# Shaping a Minibinder for a Ramlibacter DUF2844 Protein

The starting design is a 66-residue helical minibinder with no well-defined position on its target, a DUF2844 domain-containing protein from Ramlibacter.

Target sequence: MAASGSCWAALGEPAAALARVAGTTSVTAQTPAGARYTQLTRRLESGTEVREYADAAGTVFAVSWSGPFLPDLRALLGTHFAALEEHASGVGRASAVSIQRPEVAILSGGRMGAFQGRAWLPRQLPAGFDPRAVP

Starting binder: SGKYEEYAEKYINSIDDEEYREYFAELVDEFVEKKGEEAADEFFDKYGDEKFPNNSVLYLTILIQQ

Modelled complex:
């Protein structure tokens, strides 16, 4: 089964197709350790902003979102969406999602009008990249 | 049971913005369509109390998108 049928690049997948989507802003940057990465930013019709972070090889290692509505999390997280499904099944009254696994970390919270969240692959972060310090 | 409908109506009526009211109503409708009324009753019985009203939107969205 294909990982995604949308125009999103899922976490862990190549970002090249996303860079060609109209409305995508691309900015290159460096970590404090000098590792290069690209931030790809899109504003959804809902008003929610989605940011994908690709390493020098073009692989998405982190994603974040903020805005009035949740984005398509299955499309953004790809195979890692399973971690959210497991979390939702086992969580009673948690106010927000906080998943910290060796292969994937996911933070998601907020409410209508002000959702925010992020996900990253701890083992694929460029040297010096702080997934909690970026937008 | 119509328990989920009562809770959903209370939450919808507490939302000032029409666009957000419609959004929440559509989430509930989609959840019921995909998971059934019994699952919706169970969801709101478990997650719909007033201590964590915002969690309902997040968890509905996660469960719908699976």
């Amino acid at each position: 089964m294909a990982a995604s049928g949308s125009c999103w690049a899922a976490l862990g997948e190549p970002a090249a197709a996303l860079a060609r989507v109209a409305g995508t802003t691309s900015v290159t940057a460096q970590t404090p350790a000098g590792a290069r990465y690209t931030q790809l930013t899109r504003r959804l019709e809902s008003g929610t902003e989605v940011r994908e972070y690709a390493d020098a090889a073009g692989t998405v290692f982190a994603v974040s979102w903020s805005g009035p509505f949740l984005p398509d999390l299955r499309a953004l997280l790809g195979t890692h969406f399973a971690a959210l499904e497991e979390h939702a099944s086992g969580v009673g009254r948690a106010s927000a999602v906080s998943i910290q696994r060796p292969e994937v970390a996911i933070l998601s919270g907020g409410r209508m009008g002000a959702f925010q969240g992020r996900a990253w692959l701890p083992r694929q972060l460029p040297a010096g990249f702080d997934p909690r310090a970026v937008p | 049971s119509g328990k989920y409908e009562e809770y959903a109506e209370k939450y919808i009526n507490s939302i000032d913005d029409e666009e957000y009211r419609e959004y929440f109503a559509e989430l509930v409708d989609e959840f019921v369509e995909k998971k059934g009324e019994e699952a919706a009753d169970e969801f709101f019985d478990k997650y719909g109390d007033e201590k964590f009203p915002n969690n309902s939107v997040l968890y509905l969205t996660i469960l719908i998108q699976q």

All structures and binding outcomes here are computer predictions, not measurements. Each step mutates the current lead, the best binder so far, and is judged against it.

## Step 1: N55I

N55I, in helix 4, is predicted to leave binding about the same. With either the polar amide or the branched hydrocarbon, the binder finds no reliable placement, and the starting design remains the current lead.

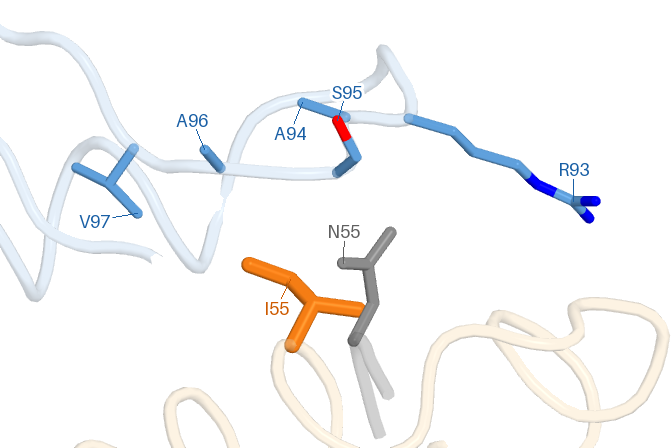
N55I, with the old side chain in gray, the new one in orange and target residues R93 to V97 in blue. Each close-up shows one of several predicted models, with close polar atoms joined by dashes; the text goes by what most predictions agree on, which may be fewer bonds.

## Step 2: Q65E

Q65E, at the end of helix 4, is predicted to be harmless but of no real help. Trading the amide for a negative charge leaves the binder's position just as uncertain, so Q65 stays.

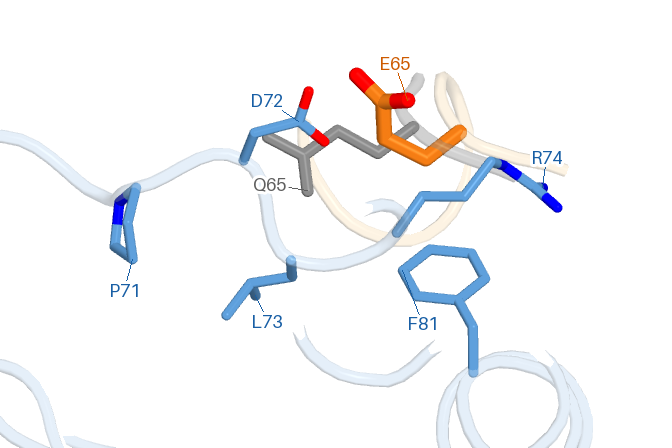
Q65E with target residues P71 to R74 and F81.

## Step 3: N54E

N54E, early in helix 4, is predicted to stabilize the complex. The binder now adopts a defined position, with E54 lying against target R111 and forming a salt bridge to it. Glutamate's extra reach and negative charge plausibly provide an anchor that asparagine cannot. This design becomes the current lead.

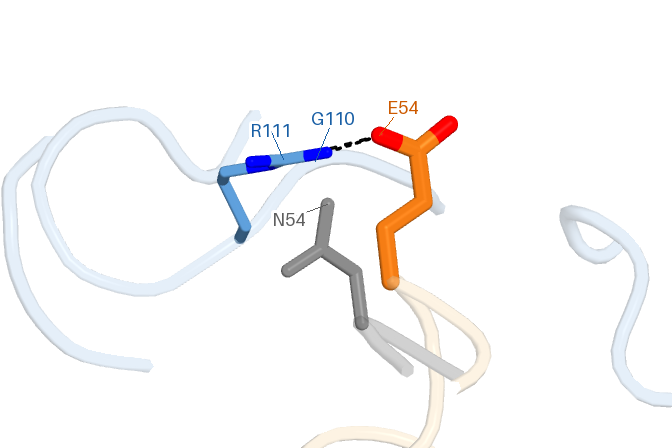
N54E with target residues G110 and R111.

## Step 4: Y47M

Y47M, in helix 3, is predicted to improve binding. Tyrosine touches target R93 and A94, whereas methionine touches only A94. A slimmer, flexible side chain may fit this target loop more easily, although the contacts alone do not explain the gain. M47 is carried forward.

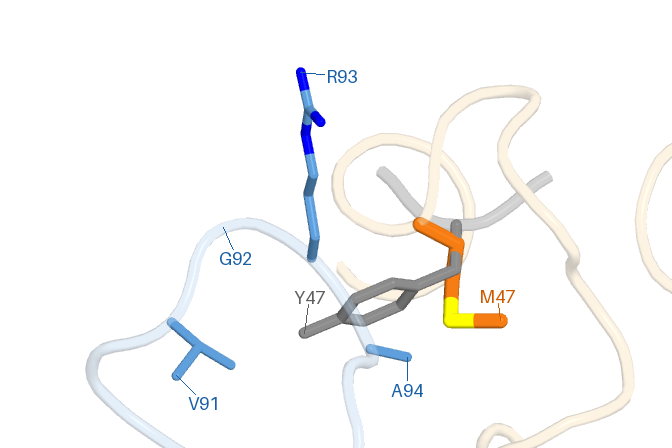
Y47M with target residues V91 to A94.

## Step 5: L63Y

L63Y, in helix 4, is predicted to impair binding severely. Like leucine, tyrosine rests against target A88, and it adds a hydrogen bond to that residue's backbone. Elsewhere, binder I15 and Q65 gain contacts, but M47 leaves target A94, and binder Y59 loses target S95 and V97. Accommodating the ring may shift the binder at the expense of these interactions. The mutation is set aside.

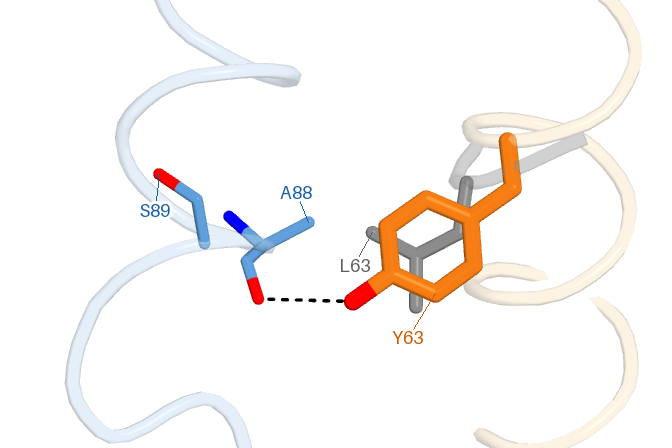
L63Y with target residues A88 and S89.

## Step 6: L63F

With L63F, the design is expected to be a weaker binder. Phenylalanine preserves the contact with target A88. Binder I15 gains target M112, and binder N55 exchanges contact with target A94 for a hydrogen bond to the S95 backbone, but binder Q66 loses its hydrogen bond to target S89. Again a ring seems to disturb the fit, and the current lead keeps leucine.

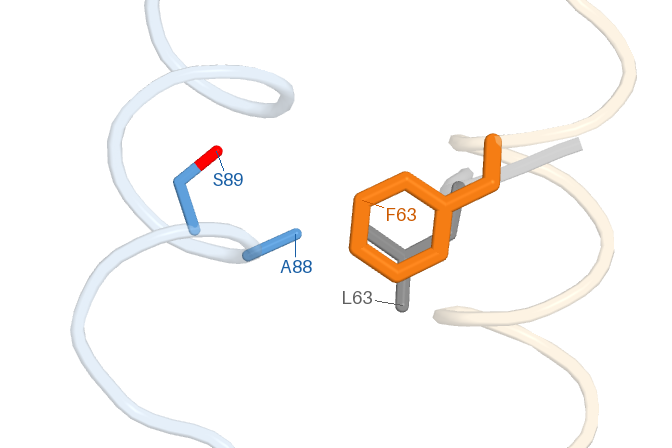
L63F with target residues A88 and S89.

## Step 7: V57A and L63Y

Together, V57A and L63Y in helix 4 are predicted to boost binding. Valine touches target M112 and F115, while alanine retains only F115. Y63 again hydrogen-bonds to the backbone of target A88. Binder Y23 moves from target M112 to F115, and binder M47 now touches target R93 and forms a backbone-to-backbone hydrogen bond with A94.

Only V57A separates this design from that of step 5, so the smaller residue may let the helix settle in a way that accommodates tyrosine. Both mutations enter the current lead.

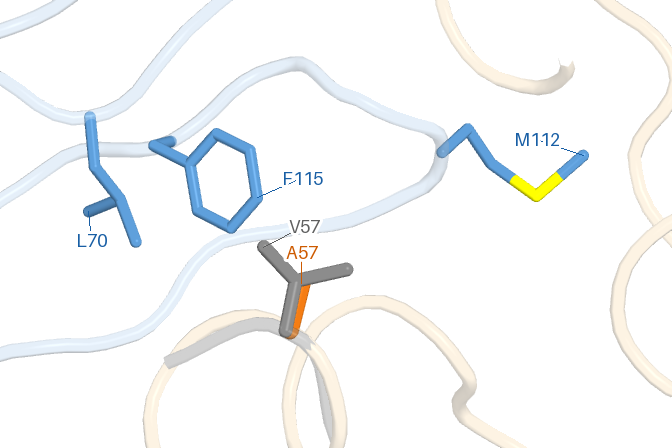
V57A with target residues L70, M112 and F115.

## Step 8: Y23F and Q65A

Y23F in helix 2 and Q65A in helix 4 are predicted to destabilize the complex greatly. In the current lead, Y23 lies against target F69 and F115 and hydrogen-bonds to the L70 backbone. Q65 touches target F81 and hydrogen-bonds to the backbone of L73 and R74. The mutations strip away both polar groups, and the binder loses its defined position. Those bonds probably matter, but their contributions cannot be separated. Neither mutation is kept.

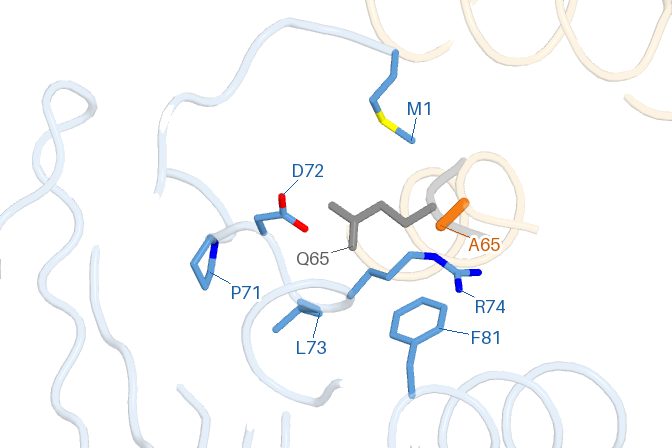
Q65A with target residues including L73, R74 and F81.

## Step 9: M47F and L58K

Pairing M47F in helix 3 with L58K in helix 4 is predicted to be very harmful. Beforehand, M47 meets target R93 and A94, and L58 nestles among target L70, V97 and S108. Afterward, the binder cannot be placed reliably. Burying lysine's charge in a largely nonpolar patch is a likely cause, though the rigid ring at 47 may contribute. The pair is dropped.

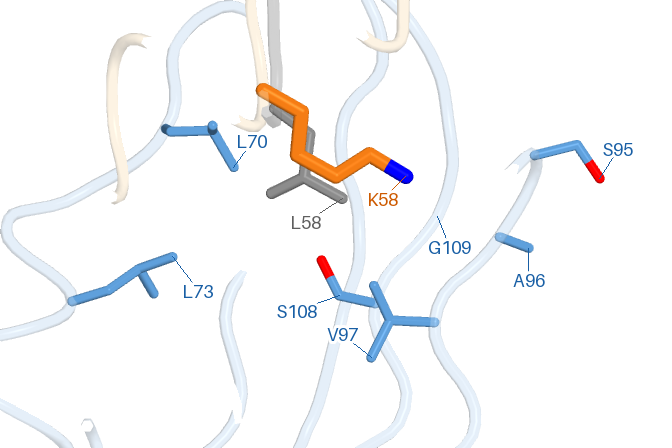
L58K with target residues including L70, V97 and S108.

## Step 10: M47F, E54N and N55I

M47F, E54N and N55I are jointly predicted to diminish binding sharply. In the current lead, E54 lies along target G110, R111 and F115, while N55 and M47 engage the target loop from R93 to S95. No dependable arrangement survives the changes. Undoing the helpful mutation of step 3 is one suspect, and M47F, shared with step 9, is another. The current lead stands.

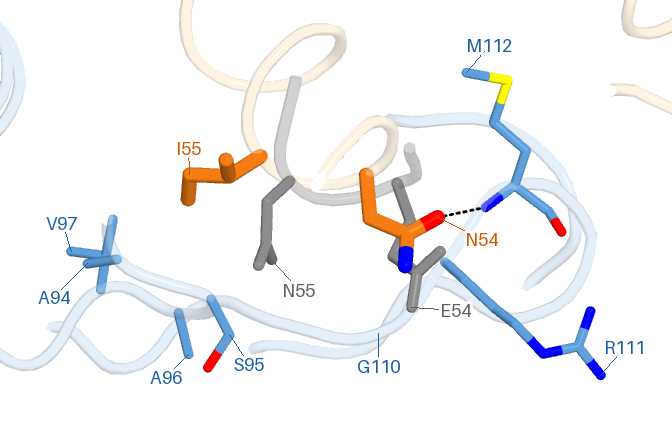
E54N and N55I with target residues A94 to V97 and G110 to M112.

## Step 11: E19A

E19A, in helix 2, is expected to give a much weaker binder. Both side chains merely graze target F69, so local contacts do not explain the loss. Farther away, binder Y23 and F24 gain target M112, Y23 leaves target F115, and binder M47 and G48 lose backbone hydrogen bonds to target A94 and R93. The effect may be indirect, and E19 is retained.

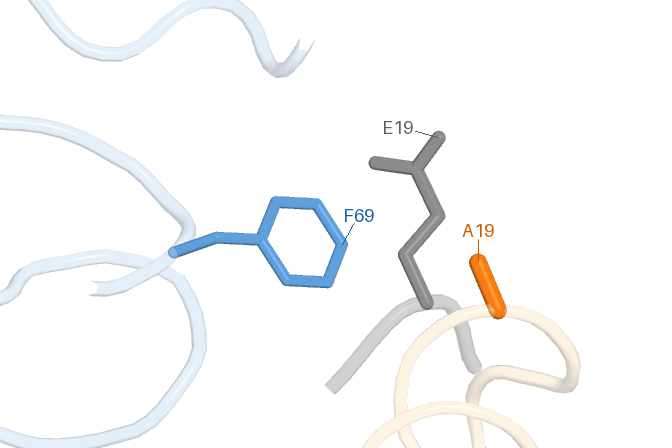
E19A with target residue F69.

## Step 12: E54N and N55L

E54N with N55L is predicted to impair binding greatly. N54 keeps target G110 and R111 and adds a hydrogen bond to the M112 backbone, but lacks glutamate's contact with F115. L55 touches target A94 and S95, as asparagine does. Binder F24 and I62 gain contacts, yet Y23 loses target F115 and M47 loses the target loop. The shorter, neutral residue at 54 may be responsible, though it is not tested alone here. Both mutations are discarded.

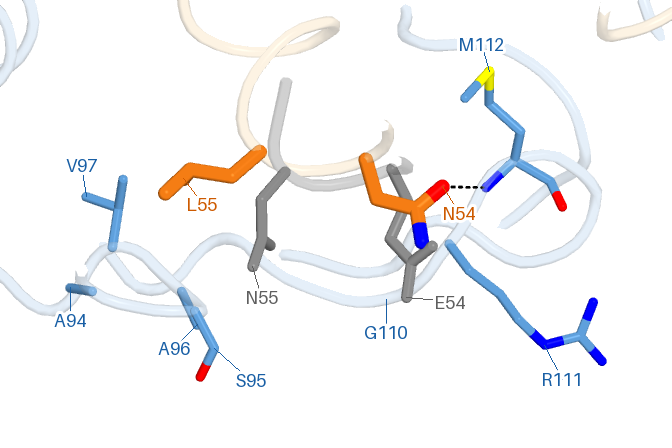
E54N and N55L with target residues A94 to V97 and G110 to M112.

## Step 13: E6K

E6K, in helix 1, is predicted to destabilize the complex markedly. Neither residue has a lasting contact with the target, so there is no direct explanation. The charge reversal may alter how the helices sit: binder Y11, Y23 and F24 gain target M112, while Y23 loses target F115 and M47 loses target R93 and A94. E6 stays.

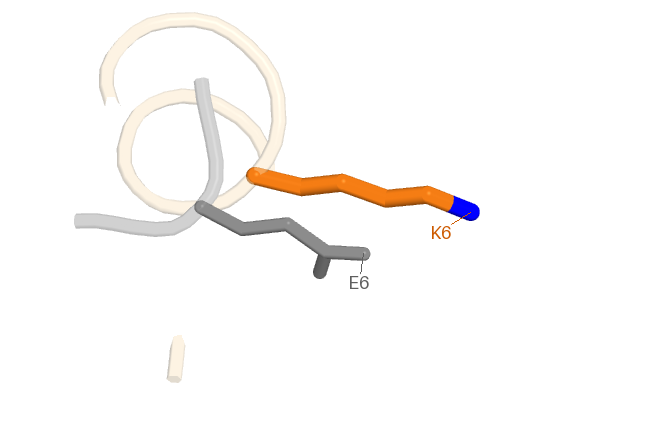
E6K, with no target residue near enough to be drawn.

## Step 14: E42K, K51G and N55I

The combination of E42K in helix 3, K51G in the following loop and N55I is predicted to be helpful. Positions 42 and 51 make no persistent target contact before or after. Position 55 shifts from target A94 and S95 to S95 and A96. Binder F52 picks up target A94, and binder Y23 and F24 reach target M112, while M47 and G48 release the target loop.

Glycine may give the binder's loop the freedom to seat F52 and I55, but no single mutation can take the credit. All three pass into the current lead.

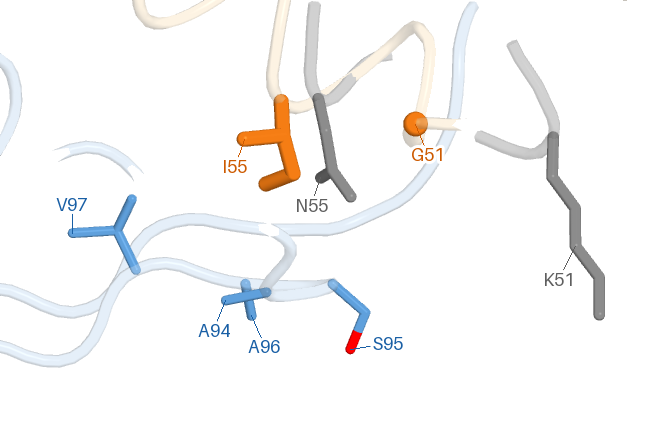
N55I and K51G with target residues A94 to V97.

## Step 15: D17E and S56V

D17E, in a loop, and S56V, in helix 4, are predicted to improve binding. Neither position steadily touches the target in either form, leaving the gain unexplained by contacts. An effect on the binder's own fold is possible. Both mutations are carried forward.

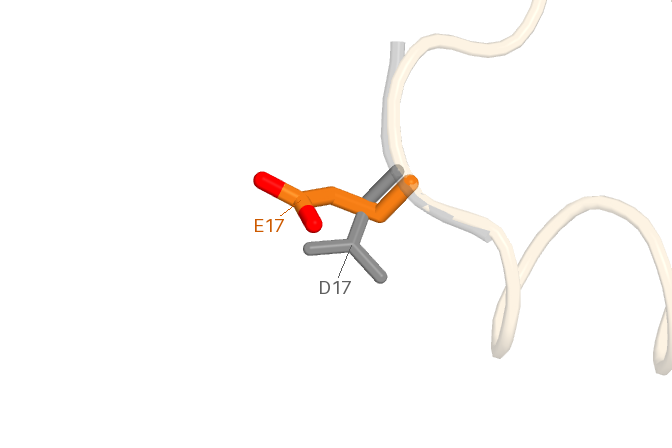
D17E, with no target residue close enough to show.

## Step 16: I55V and L58F

I55V and L58F, both in helix 4, are predicted to diminish binding. Valine preserves isoleucine's contacts with target S95 and A96. Phenylalanine keeps leucine's contacts with target L70 and V97 and extends to L73, L84 and S108. However, binder I62 loses target A88, and binder Q66 loses its hydrogen bond to target E85. The larger ring may push the end of the helix out of place, although V55 could also contribute. Neither is adopted.

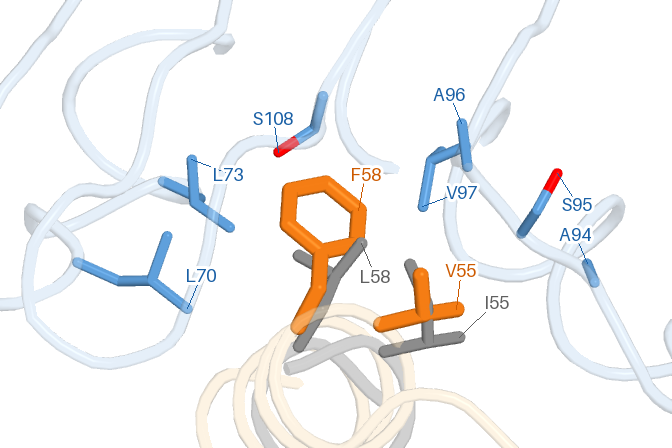
L58F and I55V with target residues including L70, L73, S95, A96, V97 and S108.

## The final design

The best design comes from step 15 and is expected to be a far stronger binder than the start, with a confidently modelled interface. It carries D17E, E42K, Y47M, K51G, N54E, N55I, S56V, V57A and L63Y.

Final binder: SGKYEEYAEKYINSIDEEEYREYFAELVDEFVEKKGEEAADKFFDKMGDEGFPEIVALYLTIYIQQ

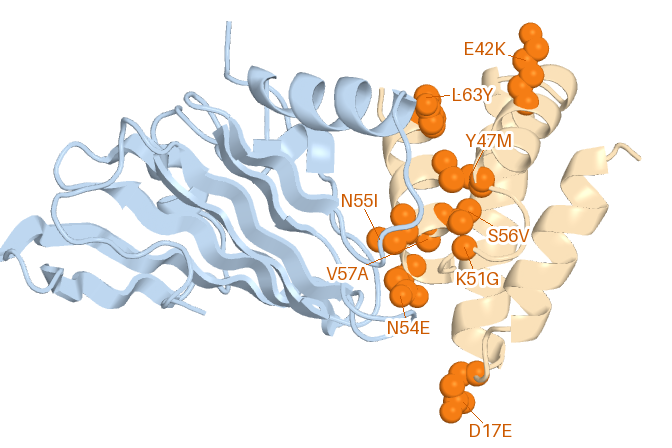
The final complex, with the target in pale blue, the binder in pale orange and side chains that differ from the start as orange spheres.

## What this target wants from a binder

The predictions favor an interface carried by binder helices 4 and 2. In helix 4, they favor glutamate at 54 beside target R111, and aliphatic residues along the middle: I55 against target S95 and A96, L58 against target L70 and V97, and I62 against target F81 and L84. Tyrosine at 63 is favored only alongside a small alanine at 57. Polar groups secure the rest, with binder Y59, Q65 and Q66 hydrogen-bonding to target H87, the L73 and R74 backbone, and E85, respectively.

In helix 2, aromatic Y20, Y23 and F24 cover the target surface formed by F69, M112 and F115. Y23 also bonds to the backbone of target L70, and several much weaker predicted binders lack its F115 contact.

The predictions disfavor asparagine at 54 and a ring at 63 while 57 is valine. They also disfavor the combinations that place a charge or ring at 58, put phenylalanine at 47, or remove the polar groups of Y23 and Q65. Finally, they favor keeping binder E6 and E19, even though these residues have little or no direct contact with the target.